Changes to a minibinder against an FkbM family methyltransferase

The target was an FkbM family methyltransferase from Alphaproteobacteria.

Target sequence: MPATTTPGVLAEFAHRGQTVRFFVSDIADVIQNQHINGYFYEPIELDIIAAHFPAGGVYLDIGANVGNHLVYMSKFCAPSAVIAVEPNPSALRLLHLNLLLNALPATVVAMGLSDAPGKAEARWPSHNLGGARMMAEDNGRIQMIPGDDLFADRKIDFMKIDVEAQELAVLRGLARTIAANRPTIFVEVDDVNREAMDAWIADNRYQVARKHRRYVDNENLLLLPL

Starting binder: MKFEELFEVLDEKFEKIEEKFAEALEGAKKEDFFEVFSEEQEEFAEAILEVFEEQGDSEEQKEYGKQTKEYRKAMKEAYRELVR

Predicted complex (target, then binder):
């Protein structure tokens, strides 16, 4: 149990003429600190996603965390549906609250995506809930599943993938979904996985249309299908 | 009660919901997973409604609780469209 100094606060701010609300339970958290200061987290990344998201499309947010990107897409990008995948209970609690606070319908999948079924627990550094990693654990509380078991027969137009070094396993579990939908993909790639990711991109006939590096250990890639 | 205190009141409720639906998912067939997700989301929304309506100390907090019914209807419709 985190020994936080405050129980939480409602962050309310205007963005592009609309009221945006986030509940902040940890003012020092990397993402939630932006919310308490009246900003969306990762505004450059959001601009890239918004520029490549087709209006009326279905947005799948894998690693949705507290819903920063989900709320943005719902309010400003005119999706026909938004789907959040988030395994970590600590993030899910805030995600549900943030959807209510913004009156935004979304599908919430309380599981983690991988290349095989399994159980896991989440671990993360202090004040970085978005940095949570899923650690395999036979008695873990988090259920892991290949994305194809959930999405292979569904229309997905855009995938955002932010899963802290598990992106290749997530992509393997989505092979049928990606082949059927050929979605635009925005993926945070850990530098240790970059060589294998470049191979995946070539093998699956995608191209890198945009790159953006925010942190020292990873880079975001916008992938367009060929 | 301020929003910051409301989250602490909700925390115990959230934990019980999470335990219930972890068990439900383990027992569910894959074709039923989205129904389980929808039911879990409804229970989270109901818990928030109860706390905001009953323990919130401003009209805005209470109004958010009342919006839950419309939100739940919209969530159910979104799930039905997703699983078609």
């Amino acid at each position: 149990m985190p020994a936080t100094t405050t129980p939480g606060v409602l962050a309310e701010f205007a963005h592009r003429g609309q009221t945006v609300r986030f509940f902040v339970s940890d003012i020092a958290d990397v993402i939630q600190n932006q919310h308490i200061n009246g900003y969306f987290y990762e505004p450059i990344e959001l601009d890239i996603i918004a520029a490549h998201f087709p209006a009326g499309g279905v947005y799948l947010d894998i690693g949705a965390n507290v819903g920063n990107h989900l709320v943005y897409m719902s309010k400003f990008c005119a999706p026909s549906a938004v789907i959040a995948v988030e395994p970590n209970p600590s993030a899910l609690r805030l995600l549900h609250l943030n959807l209510l606070l913004n009156a935004l319908p979304a599908t919430v999948v309380a599981m983690g995506l991988s290349d095989a079924p399994g159980k896991a627990e989440a671990r993360w550094p202090s004040h970085n809930l978005g940095g949570a990693r899923m650690m395999a654990e036979d008695n873990g509380r988090i259920q892991m599943i290949p994305g194809d078991d959930l999405f292979a027969d569904r229309k997905i137009d855009f995938m955002k993938i932010d899963v802290e070094a598990q992106e290749l396993a997530v992509l393997r579990g989505l092979a049928r979904t990606i082949a059927a939908n050929r979605p635009t993909i925005f993926v945070e790639v850990d530098d240790v996985n970059r060589e294998a990711m470049d191979a995946w991109i070539a093998d699956n006939r995608y191209q890198v249309a945009r790159k953006h590096r925010r942190y020292v250990d990873n880079e975001n890639l916008l992938l367009l299908p060929l | 009660m301020k929003f910051e205190e409301l989250f602490e009141v909700l925390d115990e409720k959230f934990e019980k919901i999470e335990e219930k639906f972890a068990e439900a998912l383990e027992g569910a067939k894959k074709e039923d997973f989205f129904e389980v997700f929808s039911e879990e989301q409804e229970e989270f929304a109901e818990a928030i409604l109860e706390v905001f309506e009953e323990q919130g100390d401003s009209e805005e907090q209470k109004e958010y609780g009342k919006q839950t019914k419309e939100y739940r209807k919209a969530m159910k419709e979104a799930y039905r469209e997703l699983v078609r």

All structures and effects on binding described here were computed, and none was tested by experiment.

1. The D11->K, F34->N design was predicted to engage the target far more weakly than the starting binder. In helix 1, D11 had formed a salt bridge with target R93, which lysine, itself positive, could not replace. In helix 2, F34 had rested against target T107, V109, L150 and R154, whereas the small, polar asparagine only grazed L150. Either loss could have mattered.

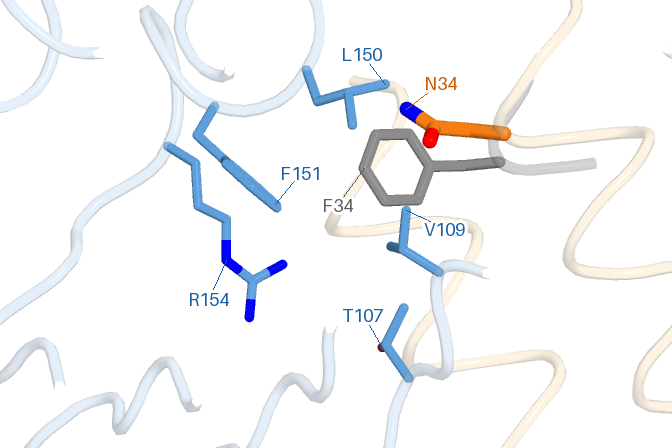
F34->N near target V109, L150 and R154, with the old side chain gray, the new one orange and target residues blue. Each close-up shows one of several predicted models, with close polar atoms joined by dashes; the text counts only contacts that most of the models share.

2. E26->F and M75->F were made together, and the predicted outcome was a steep decline, with no reliable pose. E26, in helix 1, had paired with target K119, and phenylalanine removed the necessary charge. M75, in helix 3, had only brushed target P105 and A106. Without a pose, any explanation remained tentative.

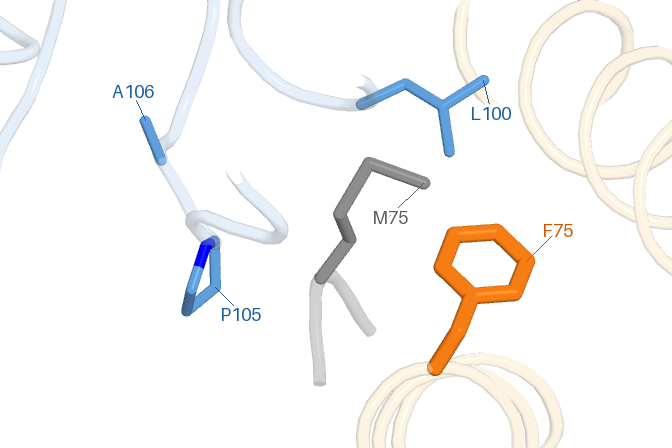
M75->F laid onto the earlier design's pose, beside target L100, P105 and A106.

3. Following F34->P and Y64->L, the modelled complex was less stable. Proline gave up the contacts of F34 and may also have strained helix 2, since it lacks a backbone NH. In helix 3, Y64 had lain against target R21 and L101, while the shorter leucine hardly reached target L100.

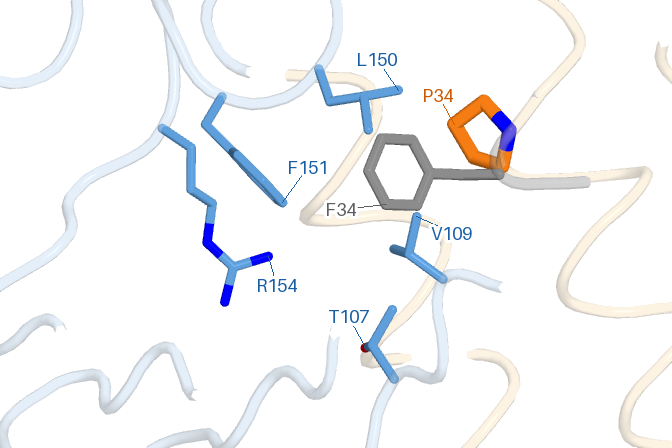
F34->P with target T107, V109, L150 and R154.

4. With E8->T and Q41->L, predicted engagement fell sharply, and no dependable pose emerged. E8, in helix 1, had scarcely met target P7. Q41, in helix 2, had sat against target H96 and hydrogen-bonded to the backbone of target A106 and V108. Leucine's side chain cannot make those bonds, so it seemed the likelier cause.

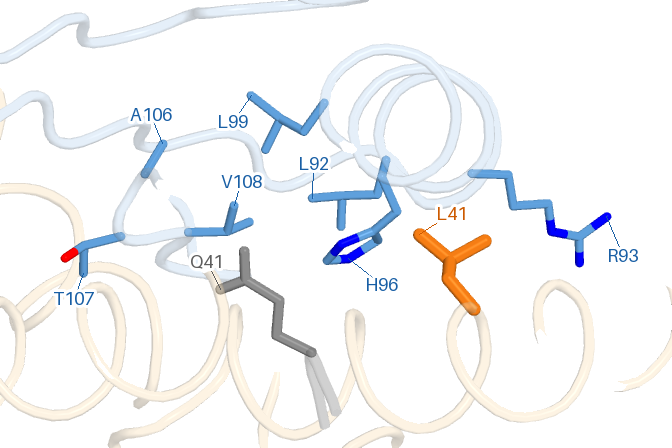
Q41->L laid onto the earlier design's pose, near target H96, A106 and V108.

5. The changes F21->H and I48->M improved predicted binding, and this design replaced the starting binder as the incumbent. Position 21, in helix 1, had no lasting target contact before or after. In helix 2, methionine covered target L97 and L100 as isoleucine had, and binder F3 gained contact with target L101. A flexible chain may have settled better against these leucines, but the contacts did little to explain the gain.

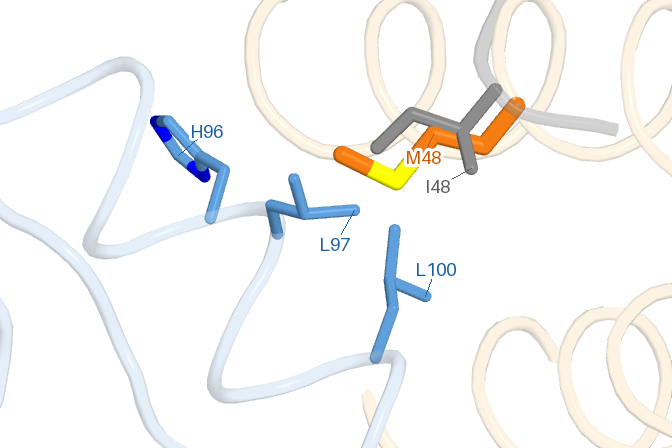
I48->M beside target H96, L97 and L100.

6. After E60->R and V83->T, both in helix 3, the modelled complex was about as stable, and the incumbent stayed. Arginine formed a salt bridge with target E12 where glutamate had held no steady contact. Threonine, like valine, only skimmed target R154. The new charge pair brought no evident benefit, perhaps because water competes well for exposed charges.

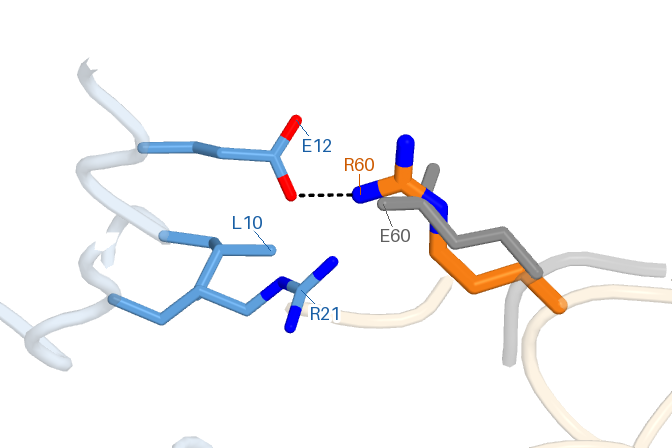
E60->R with target L10, E12 and R21.

7. The E18->Q, E26->F design was expected to bind far more weakly and had no trustworthy pose. These helix 1 glutamates had formed salt bridges with target R93 and K119, respectively, and both replacements were uncharged. E26->F had now accompanied a lost pose twice, which cast suspicion on it, though it was never tried alone.

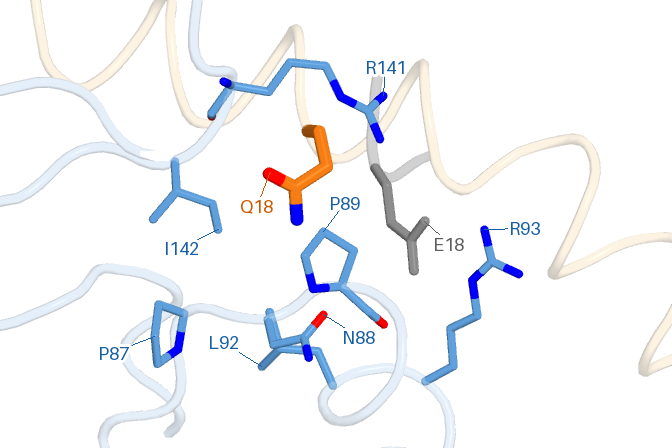
E18->Q laid onto the earlier design's pose, near target P89, L92 and R93.

8. F14->Y and Y79->Q brought a decline in predicted binding. In helix 1, tyrosine kept the contact with target R93 and added L97. In helix 3, glutamine stayed against target T107 but lacked Y79's hydrogen bond to the target V108 backbone. Binder F3 and M48 also lost target L101 and L97, respectively. These losses may have outweighed the addition.

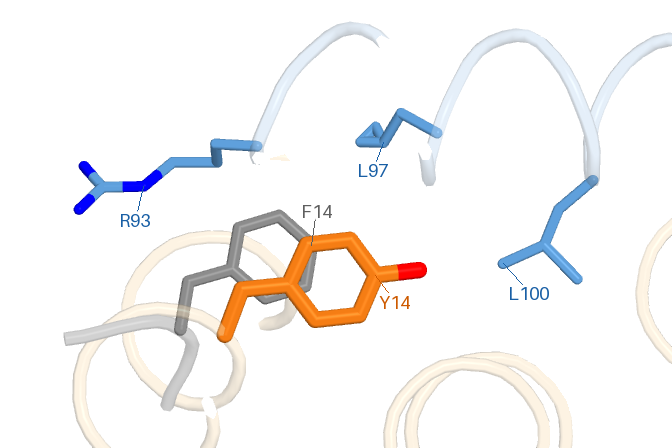
F14->Y with target R93, L97 and L100.

9. Following M48->Q and V83->Q, the modelled complex was much less stable. Glutamine at 48 retained target L100 but lost L97, and binder F3 lost target L101. Position 83 remained marginal beside target R154. The more plausible cause was a polar amide on a leucine surface that had suited both isoleucine and methionine.

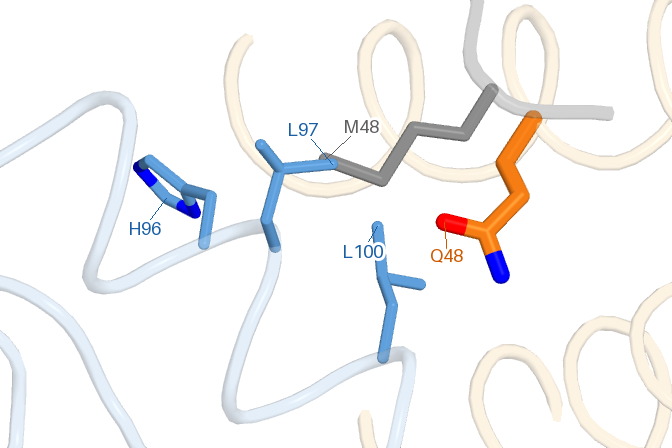
M48->Q beside target H96, L97 and L100.

10. With E4->Q and F7->W in helix 1, predicted engagement strengthened, and this design became the incumbent. Q4 kept target P7 but let go of G8. F7 had touched target F23 and L97, and the larger indole reached S25 and L94 as well, while binder F52 picked up target L97. Broader coverage of this mostly hydrophobic patch probably helped, although the two changes were not separated.

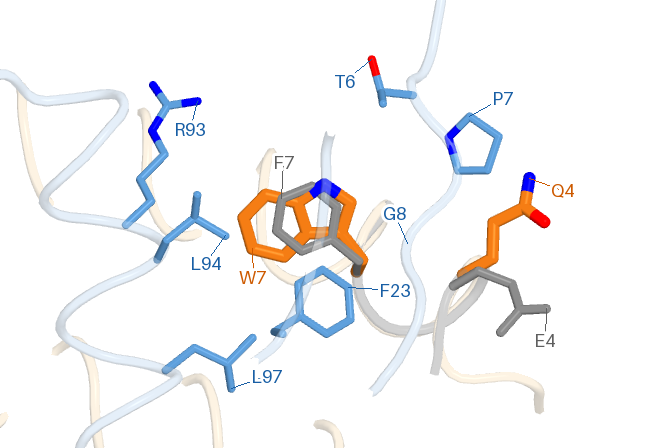
F7->W and E4->Q with target P7, G8, F23, L94 and L97.

11. Y64->L and Y71->M, both in helix 3, lowered predicted binding. Y64 had contacted target L10, R21 and L101 and hydrogen-bonded to R21, whereas leucine kept only L101. M71 preserved the contacts with target L99, L100 and L104 and added A103 and P105. Binder Q41 also lost its bond to the target V108 backbone. The deficit seemed more likely to lie at 64.

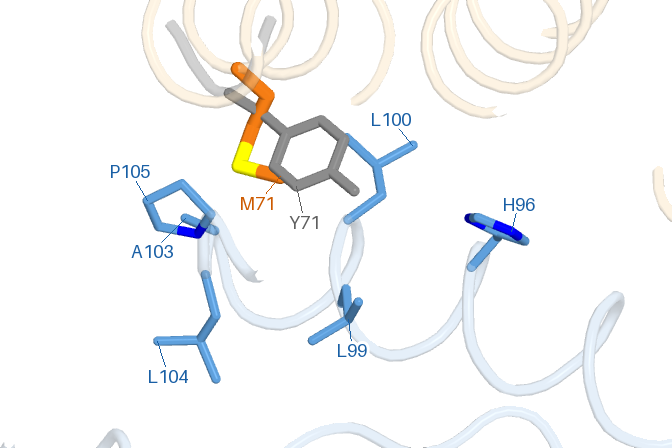
Y71->M with target L99, L100, A103, L104 and P105.

12. After F34->Y and Y71->F, the modelled complex was far less stable. Y34 gained target T107 and a hydrogen bond to the L150 backbone but left V109 and F151. F71 kept tyrosine's contacts and added target P105, while binder Q67 lost its bonds to the backbone of target L100 and L101. Adding one hydroxyl and removing another may have shifted the packing enough to cost more than the new bond supplied.

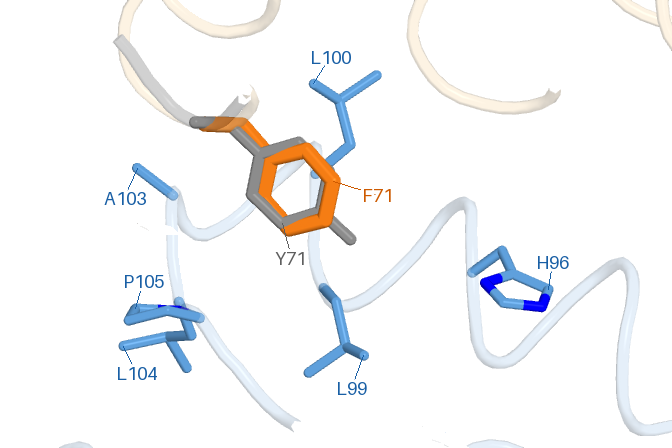
Y71->F with target L99, L100, L104 and P105.

13. The F34->L, E40->D design, altered only in helix 2, was predicted to engage the target less well. Leucine made just glancing contact with target V109, L150 and R154, where phenylalanine had fitted closely. D40 lost a faint contact with target A110, and binder Q41 slipped off target H96. Hydrophobicity alone appeared insufficient at 34.

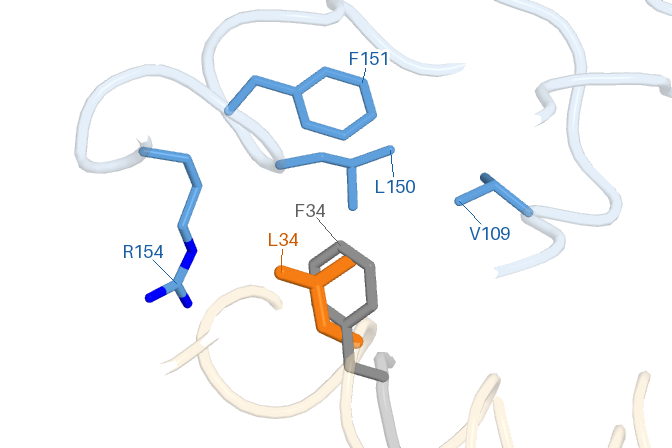
F34->L with target V109, L150, F151 and R154.

14. E15->Q and K30->Y produced a decline in predicted binding. Position 15, in helix 1, stayed at the fringe of target R93. In helix 2, tyrosine lay against target I145 and D149 but gave up lysine's salt bridge with D149. The extra nonpolar contact apparently did not compensate.

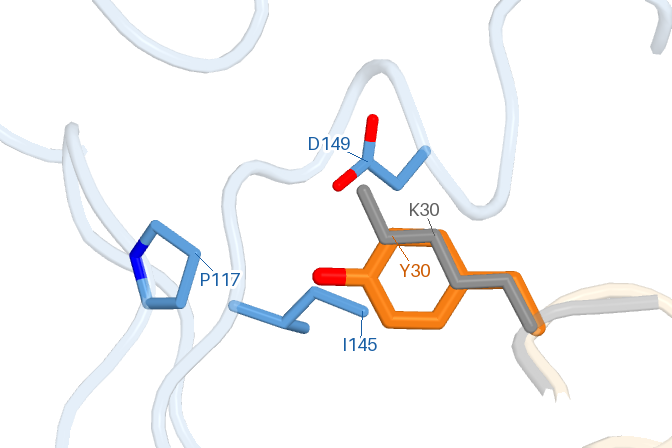
K30->Y beside target P117, I145 and D149.

15. Following K30->R and M75->W, the modelled complex was much less stable. Arginine kept the salt bridge with target D149 and bonded to the backbone of D148 and D149, but brought its charge close to target R176. W75 pressed more closely on target P105 than methionine had, while binder Q67 lost its bond to the target L101 backbone. Repulsion at 30 or bulk at 75 could have been responsible.

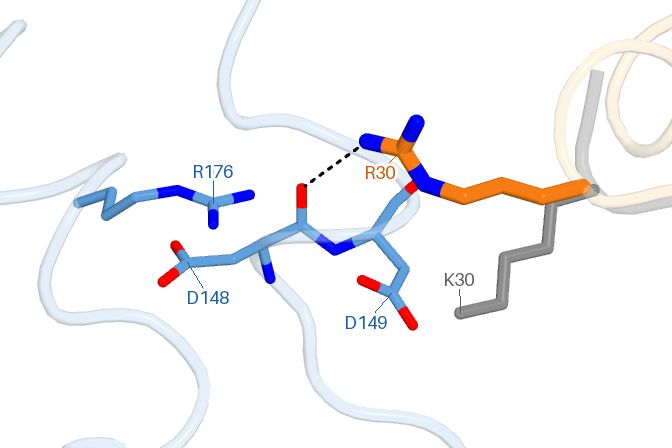
K30->R with target D148, D149 and R176.

16. With Y64->R and A78->M in helix 3, predicted engagement weakened. Arginine held none of tyrosine's contacts, possibly repelled by target R21, and binder Q41 and Q67 lost hydrogen bonds to the target backbone. M78 reached target A81, P105 and A106, where alanine had made little contact, but this did not offset the losses.

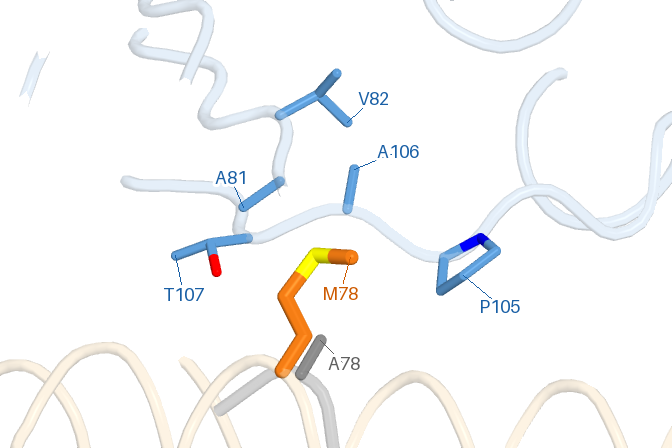
A78->M with target A81, P105 and A106.

17. F37->W and Y64->E reduced predicted binding. In helix 2, tryptophan kept target V109, M111 and L150 and added A110. Glutamate at 64 found no stable partner, despite a charge complementary to target R21, and the pose shifted. Since leucine and arginine had also appeared in weaker designs, this site seemed to need tyrosine's ring and hydroxyl more than a charge.

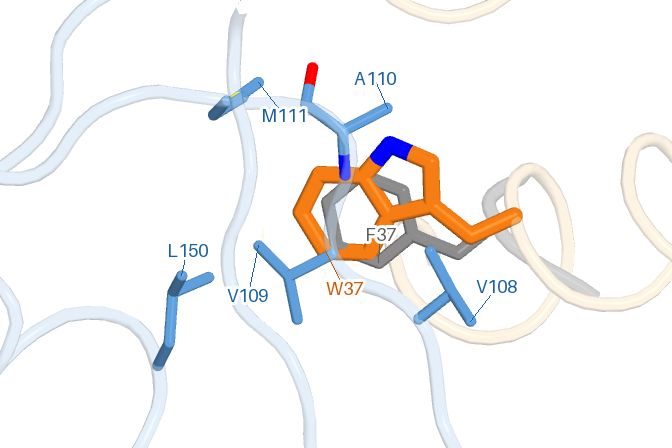
F37->W with target V109, A110, M111 and L150.

18. After D11->L and Y71->L, the modelled complex was more stable, and this design became the incumbent. L11 traded the salt bridge with target R93 for nonpolar contact with R93 and F23. L71 left target L99, kept L100 and L104, and gained A103 and P105. Binder W7 moved from target L94 and L97 to L10 and L101, while binder F14 picked up target L97. Better hydrophobic packing was a plausible explanation, though neither change could be credited alone.

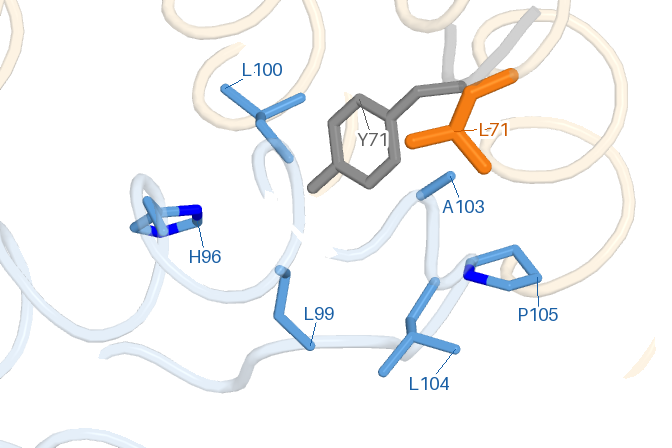
Y71->L with target L100, A103, L104 and P105.

The best design overall was the eighteenth, which carried E4->Q, F7->W, D11->L, F21->H, I48->M and Y71->L. It had a confidently modelled interface and was predicted to bind far better than the starting binder.

Final binder: MKFQELWEVLLEKFEKIEEKHAEALEGAKKEDFFEVFSEEQEEFAEAMLEVFEEQGDSEEQKEYGKQTKELRKAMKEAYRELVR

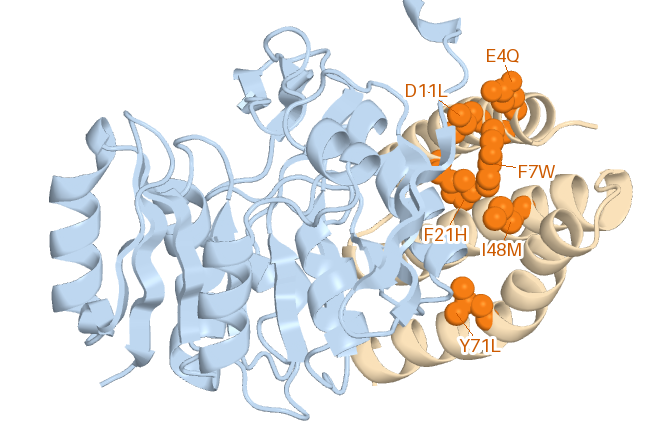
The whole final complex, with the target pale blue, the binder pale orange and side chains that differ from the start as orange spheres.

Every design paired two changes, so preferences at single positions were inferences. The predictions favored hydrophobic side chains over the target's leucine-rich surface and neighboring F23: binder W7, L11, F14, M48 and L71. On the adjoining patch around target V109, M111, I145 and L150, they favored keeping binder F33, F37 and especially F34, where no replacement appeared in an improved design.

The favored polar anchors were binder Q41, Q67 and Y79, which hydrogen-bonded to the target backbone, and Y64 against target R21 and L101. Binder E18, E26 and K30 supplied the charges opposite target R93, K119 and D149. The predictions argued against removing these anchors, placing a polar residue at 48, lysine at 11 or arginine at 30, or putting a bulky aromatic at 26 or 75. An added salt bridge or hydrogen bond was not enough in itself, and the models favored better nonpolar packing that left these anchors in place.